# Mutating a nanobody against an acyltransferase family protein

The target is an acyltransferase family protein from Pseudomonadota.

Target sequence, possibly a single domain: MIRKNPSGDLPLIAESAYVDKTAIICGKVVIGEFSSIAHRSIVHGPCTVGNRVFIGFNSVLFNCVVGDGCVVRHNSVVDGRDLPEAFYVPSTTRIGPNTDLSQYPPVSVSASEFSEDVARTNVDLVRGYKALQNEF

Starting nanobody, numbered sequentially along the chain: QVQLVESGGGLVRPGGSLRLSCAASGSISDFLYMGWYRQAPGKQRELVARITAVDMTRYADSVKGRFTISRDNAKNAVYLQMNSLKPEDTAVYYCNAKAFSGTSEQYWGQGTQVTVSS

All structures and binding outcomes here are computed predictions, not measurements.

## Variant 1

What is the net effect on binding of valine in place of the nanobody's Phe100?

Prediction: A net gain, so this variant becomes the incumbent, the design on which further mutations are made. In CDR3, phenylalanine lies against target Ala14, Val30, Gly32 and Glu33, while valine keeps only Gly32. Elsewhere, binder Arg50 gains a salt bridge to target Asp82, and binder Ser104 a hydrogen bond to target Asp68. The smaller side chain may let the nanobody settle differently.

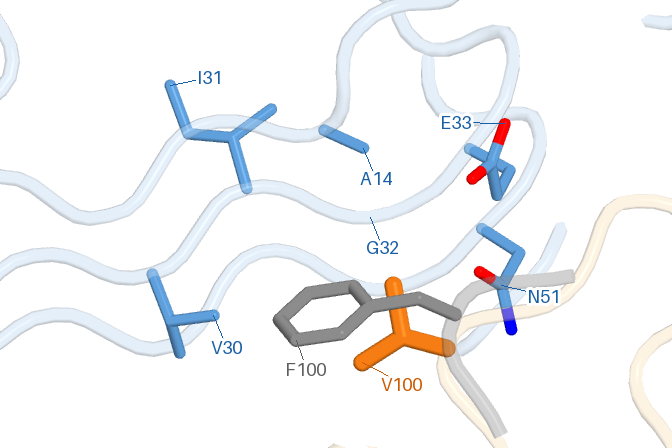
Valine (orange) in place of Phe100 (gray), with target residues in blue, including Ala14, Val30, Gly32 and Glu33. Throughout, dashed lines are the polar contacts of just the one model drawn; a bond that most other predictions lack is treated as absent in the text.

## Variant 2

Is it neutral for binding to put phenylalanine in place of Thr52, leucine in place of Ala53, tyrosine in place of Met56 and tryptophan in place of Ser104?

Prediction: No, it is highly detrimental. In the incumbent's CDR2, Thr52 hydrogen-bonds to target Thr48, Ala53 meets target Val30, and Met56 covers target Pro46 to Thr48 and Asn63 to Val65. Binder Ser104 bonds to target Asn51 and Asp68. The variant cannot be placed reliably, perhaps because of its added bulk.

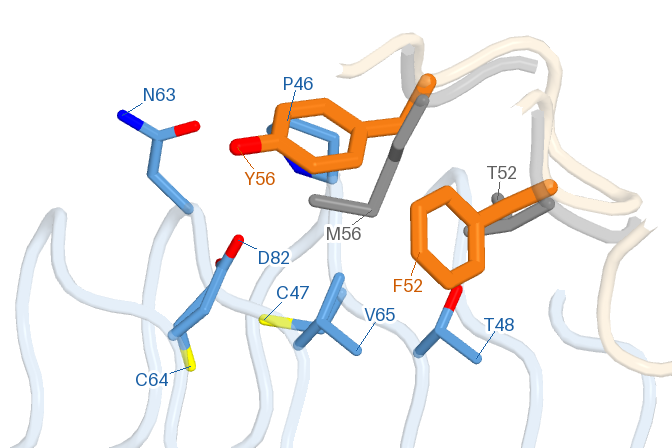
Tyrosine in place of Met56 and phenylalanine in place of Thr52, near target Pro46, Thr48 and Val65.

## Variant 3

Is binding tighter or looser with glycine in place of Ser104?

Prediction: Neither, really, and the incumbent stays. This CDR3 serine hydrogen-bonds to target Asn51 and Asp68, whereas glycine only grazes them and target Arg52. The bonds apparently add little, as can happen when water competes for the same groups.

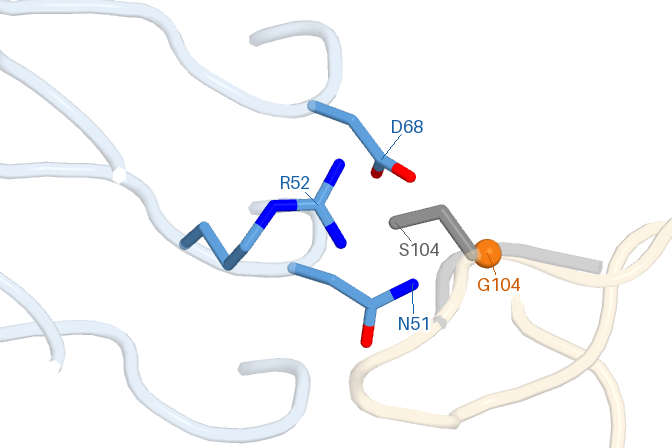
Glycine in place of Ser104, with target Asn51, Arg52 and Asp68.

## Variant 4

Would threonine in place of Leu32 improve, impair or maintain binding?

Prediction: It likely impairs binding severely. The CDR1 leucine rests against target Gly50, and with threonine no dependable binding mode emerges. Glycine leaves its backbone open to close packing, which a shorter, more polar side chain may fail to supply.

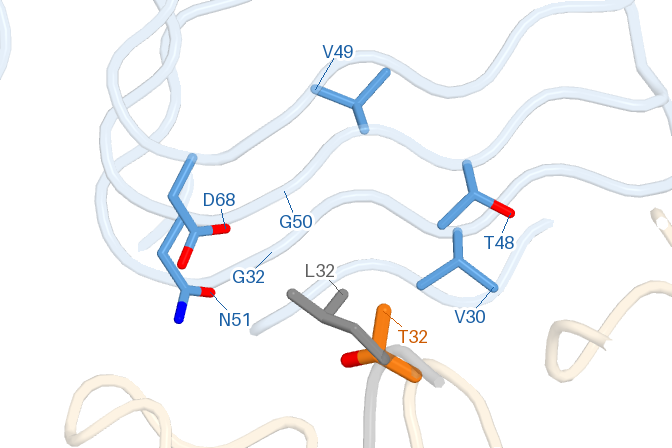
Threonine in place of Leu32, near target Val30, Gly32 and Gly50.

## Variant 5

For binding, is it an upgrade or a downgrade to have tyrosine in place of Thr52, histidine in place of Arg58, glutamine in place of Ala99 and lysine in place of Gln106?

Prediction: A steep downgrade. Beforehand, Thr52 bonds to target Thr48, Arg58 forms a salt bridge with target Asp82, Ala99 has a backbone hydrogen bond with target Asn51, and Gln106 brushes target Glu85. Afterward, the complex is uncertain. Mostly uncharged histidine could weaken the salt bridge, but its effect is not isolated.

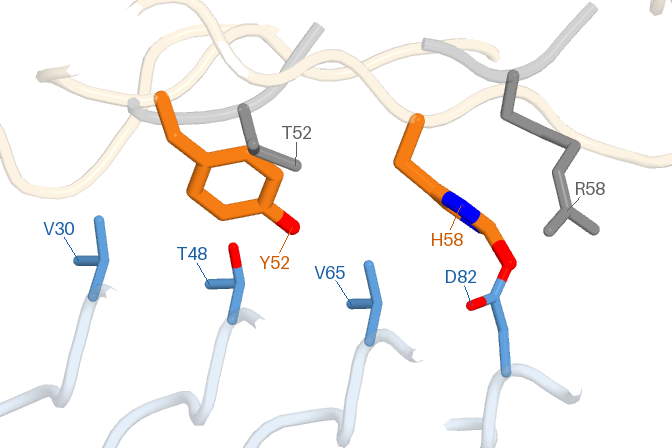
Tyrosine in place of Thr52 and histidine in place of Arg58, near target Thr48 and Asp82.

## Variant 6

What is the net effect of tyrosine in place of Arg50, glycine in place of Arg58, glycine in place of Ser101 and serine in place of Gly102?

Prediction: A large net loss in binding. Both CDR2 arginines pair with target Asp82, while binder Ser101 and Gly102 make backbone hydrogen bonds with target Asn51 and Arg52, respectively. The variant has no clear docking position. Lost charge pairing is a plausible cause, as is altered CDR3 flexibility.

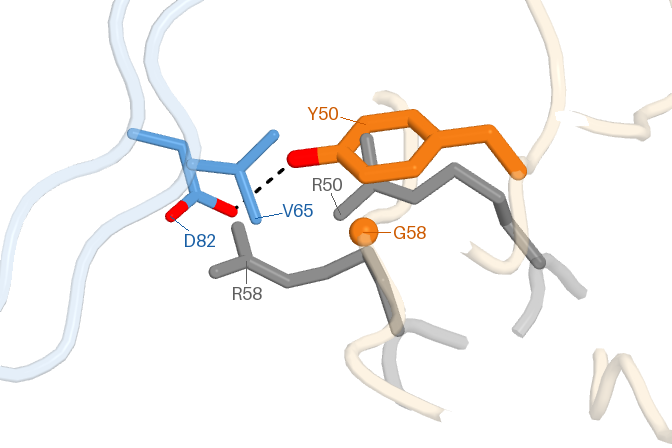
Tyrosine in place of Arg50 and glycine in place of Arg58, with target Val65 and Asp82.

## Variant 7

Is phenylalanine in place of Leu32 neutral as far as binding goes?

Prediction: No, it is strongly detrimental. Leucine's fit against target Gly50 gives way to an unresolved interface. Since a larger aromatic residue fails as threonine does, this position probably needs leucine's shape as well as its hydrophobicity.

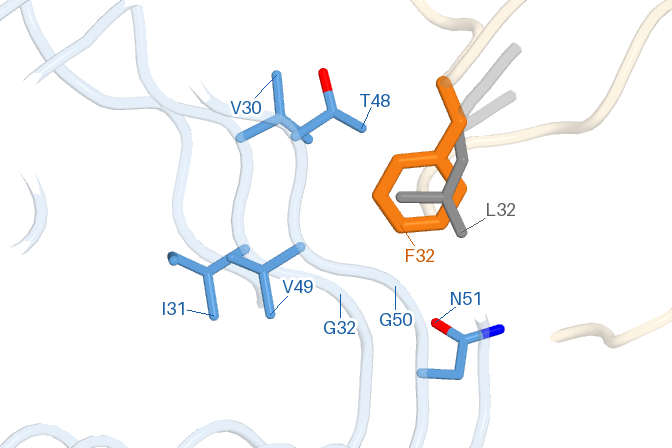
Phenylalanine in place of Leu32, near target Val30, Gly32 and Gly50.

## Variant 8

Does binding tighten or loosen with lysine in place of Tyr33, aspartate in place of Ser101, arginine in place of Gly102 and glutamine in place of Ser104?

Prediction: It becomes much looser. The incumbent's Tyr33, in CDR1, only skims target Glu85, but the CDR3 residues hydrogen-bond along target Asn51, Arg52 and Asp68. No trustworthy arrangement is found for the variant. Longer side chains and new charges may together disturb the loop's fit.

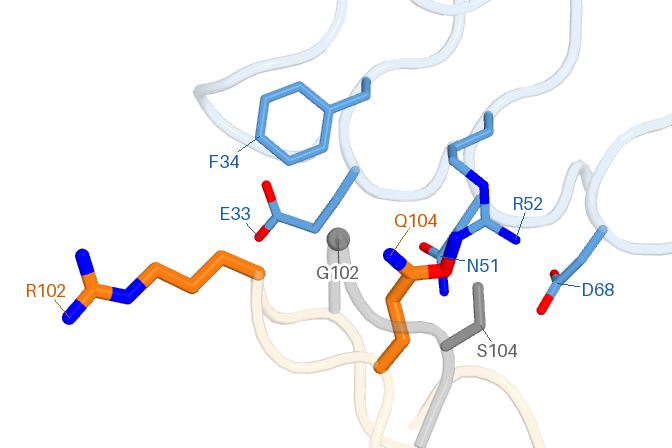
Glutamine in place of Ser104 and arginine in place of Gly102, near target Phe34, Arg52 and Asp68.

## Variant 9

Would you expect leucine in place of Ala53 to improve, impair or maintain binding?

Prediction: It likely maintains binding, and is not kept. Alanine in CDR2 touches target Val30, while leucine reaches target Leu12 instead, and binder Val54 loses its contact with target Val29. This looks like an even exchange of hydrophobic contacts.

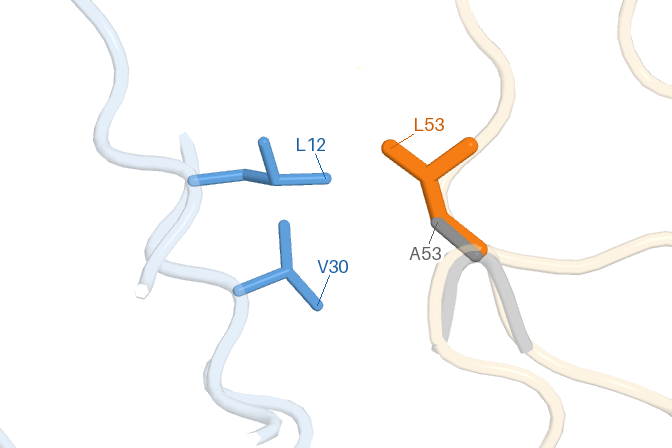
Leucine in place of Ala53, with target Leu12 and Val30.

## Variant 10

Is binding upgraded or downgraded by asparagine in place of Thr52, serine in place of Arg58, leucine in place of Val100 and lysine in place of Glu105?

Prediction: It is sharply downgraded. In the incumbent, Thr52 engages target Thr48, Arg58 pairs with target Asp82, and Val100 sits against target Gly32; binder Glu105 has no lasting partner. The new contacts are too uncertain to describe. Serine cannot reproduce the salt bridge, though any of these mutations could contribute.

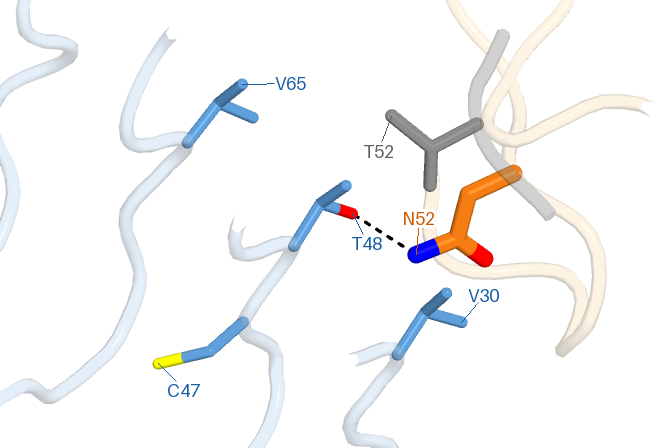
Asparagine in place of Thr52, near target Val30, Thr48 and Val65.

## Variant 11

What is the net effect on binding of alanine in place of Gly102?

Prediction: A large net gain, making this the new incumbent. Alanine retains the backbone hydrogen bond with target Arg52 and adds packing against target Phe34, while binder Val100 picks up target Glu33. The methyl group probably helps by covering aromatic surface, and it may also stiffen CDR3.

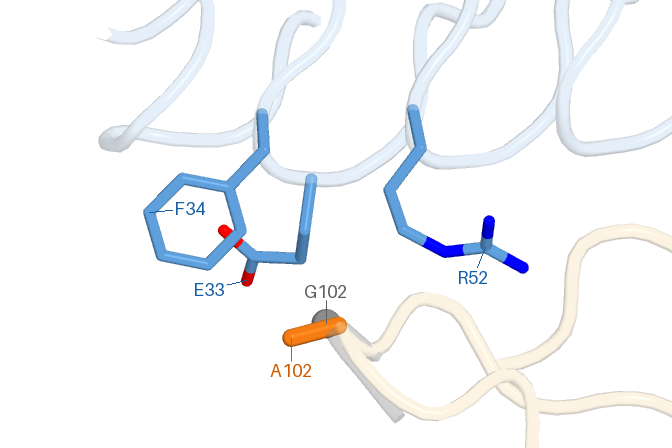
Alanine in place of Gly102, with target Glu33, Phe34 and Arg52.

## Variant 12

Is glutamine in place of Met56 a neutral change for binding?

Prediction: Yes, about neutral, so the incumbent stands. Both side chains lie against target Pro46, Cys47 and Val65. Glutamine trades methionine's packing at target Thr48 and Cys64 for hydrogen bonds to the backbone of target Pro46, Thr48 and Cys64, and to the Thr48 side chain. The cost of stripping water from the amide may cancel their benefit.

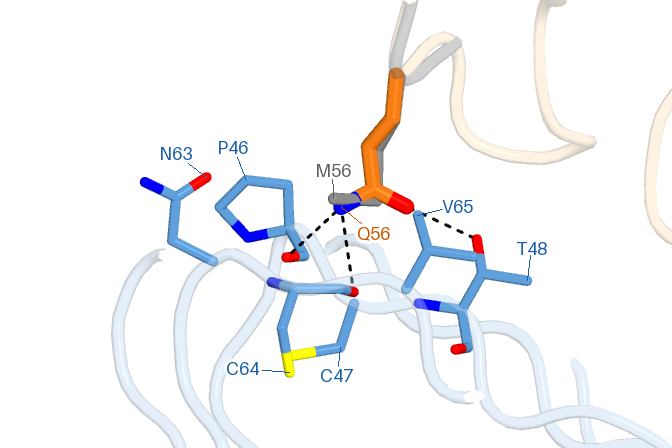
Glutamine in place of Met56, near target Pro46, Thr48 and Cys64.

## Variant 13

Tighter or looser binding with glutamine in place of Ser104?

Prediction: Much looser. Serine in this incumbent hydrogen-bonds to target Asn51, Arg52 and Asp68, whereas glutamine merely leans on Asp68. Binder Lys98 gains packing against that aspartate, and binder Met56 loses target Thr48. Because glycine gives up hydrogen bonds harmlessly in variant 3, glutamine's bulk is the likelier problem.

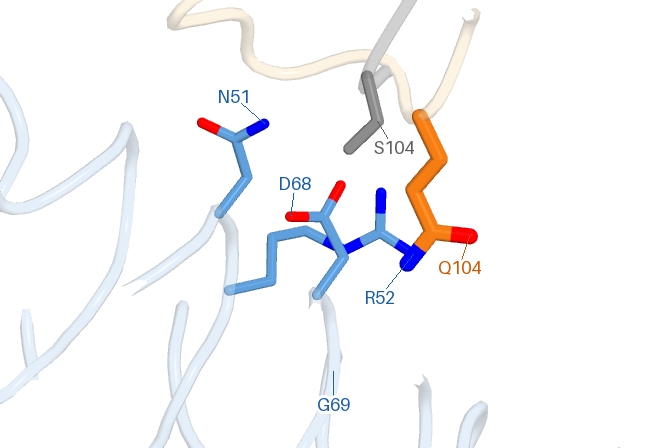
Glutamine in place of Ser104, near target Asn51, Arg52 and Asp68.

## Variant 14

Is binding improved, impaired or maintained by proline in place of Arg58, arginine in place of Lys98, lysine in place of Ser101 and glycine in place of Ser104?

Prediction: It is likely impaired, and badly. The incumbent has salt bridges from Arg58 to target Asp82 and from Lys98 to target Asp68 and Glu85, and its Ser101 and Ser104 both bond to target Asn51. The variant finds no convincing orientation. Proline removes a charge and may distort the backbone, but cannot be blamed alone.

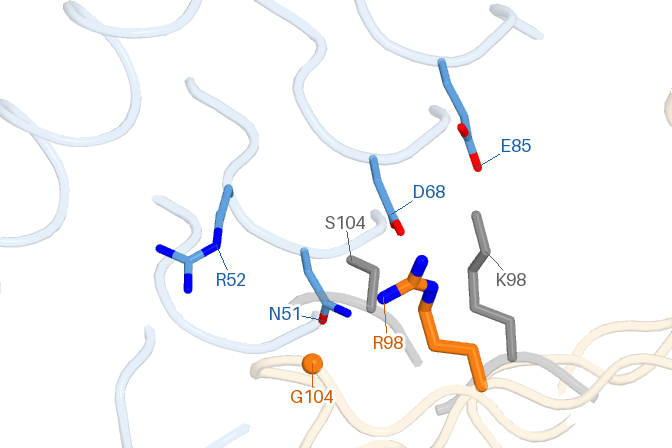
Arginine in place of Lys98 and glycine in place of Ser104, near target Asn51, Asp68 and Glu85.

## Variant 15

Is it an upgrade or a downgrade for binding to put arginine in place of Asp30, glutamine in place of Met56, methionine in place of Val100 and glycine in place of Ser104?

Prediction: An upgrade, and all four mutations are kept. Binder Met100 holds on to target Gly32 and exchanges target Glu33 for Ala14 and Val30, a nonpolar surface that may suit its flexible chain. Binder Gln56 repeats the hydrogen bonds of variant 12, while Gly104 gives up serine's. Neither residue at CDR1 position 30 contacts the target consistently. The mutations at 56 and 104 are neutral when tried singly, so credit cannot be assigned within this combination.

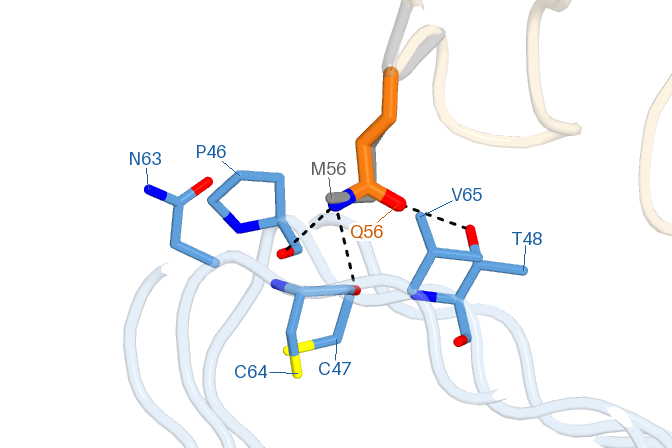
Glutamine in place of Met56, near target Pro46, Cys47, Thr48 and Val65.

## The resulting design

Variant 15 is the best overall, with predicted binding far better than the starting nanobody's. It carries the new residues Arg30, Gln56, Met100, Ala102 and Gly104.

Its sequence: QVQLVESGGGLVRPGGSLRLSCAASGSISRFLYMGWYRQAPGKQRELVARITAVDQTRYADSVKGRFTISRDNAKNAVYLQMNSLKPEDTAVYYCNAKAMSATGEQYWGQGTQVTVSS

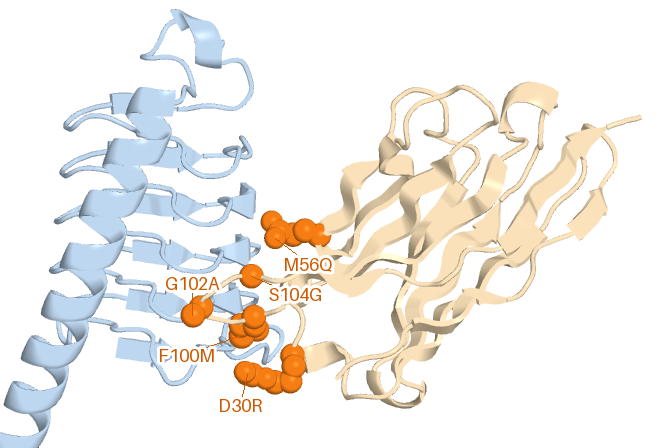
The whole complex, with the target pale blue, the nanobody pale orange and side chains that differ from the start as orange spheres.

## What this target wants

The predictions favor a CDR3 whose positions 99, 101 and 102 make backbone hydrogen bonds along target Asn51 and Arg52. Alanine at 102, against target Phe34, gives the clearest single gain. Binder position 100 does better with valine than phenylalanine and accepts methionine, while 104 suits serine or glycine.

Elsewhere, they favor binder Leu32 against target Gly50, binder Thr52 bonded to target Thr48, and nonpolar residues at 53 and 54 near target Val30. Either methionine or glutamine serves at 56. Binder Arg58 and Lys98 supply positive charge for target Asp82, Asp68 and Glu85, although the case for keeping them and Thr52 rests only on modelled contacts and combined mutations.

The predictions argue against threonine or phenylalanine at binder position 32, glutamine at 104, and combinations that enlarge Thr52 or remove Arg58.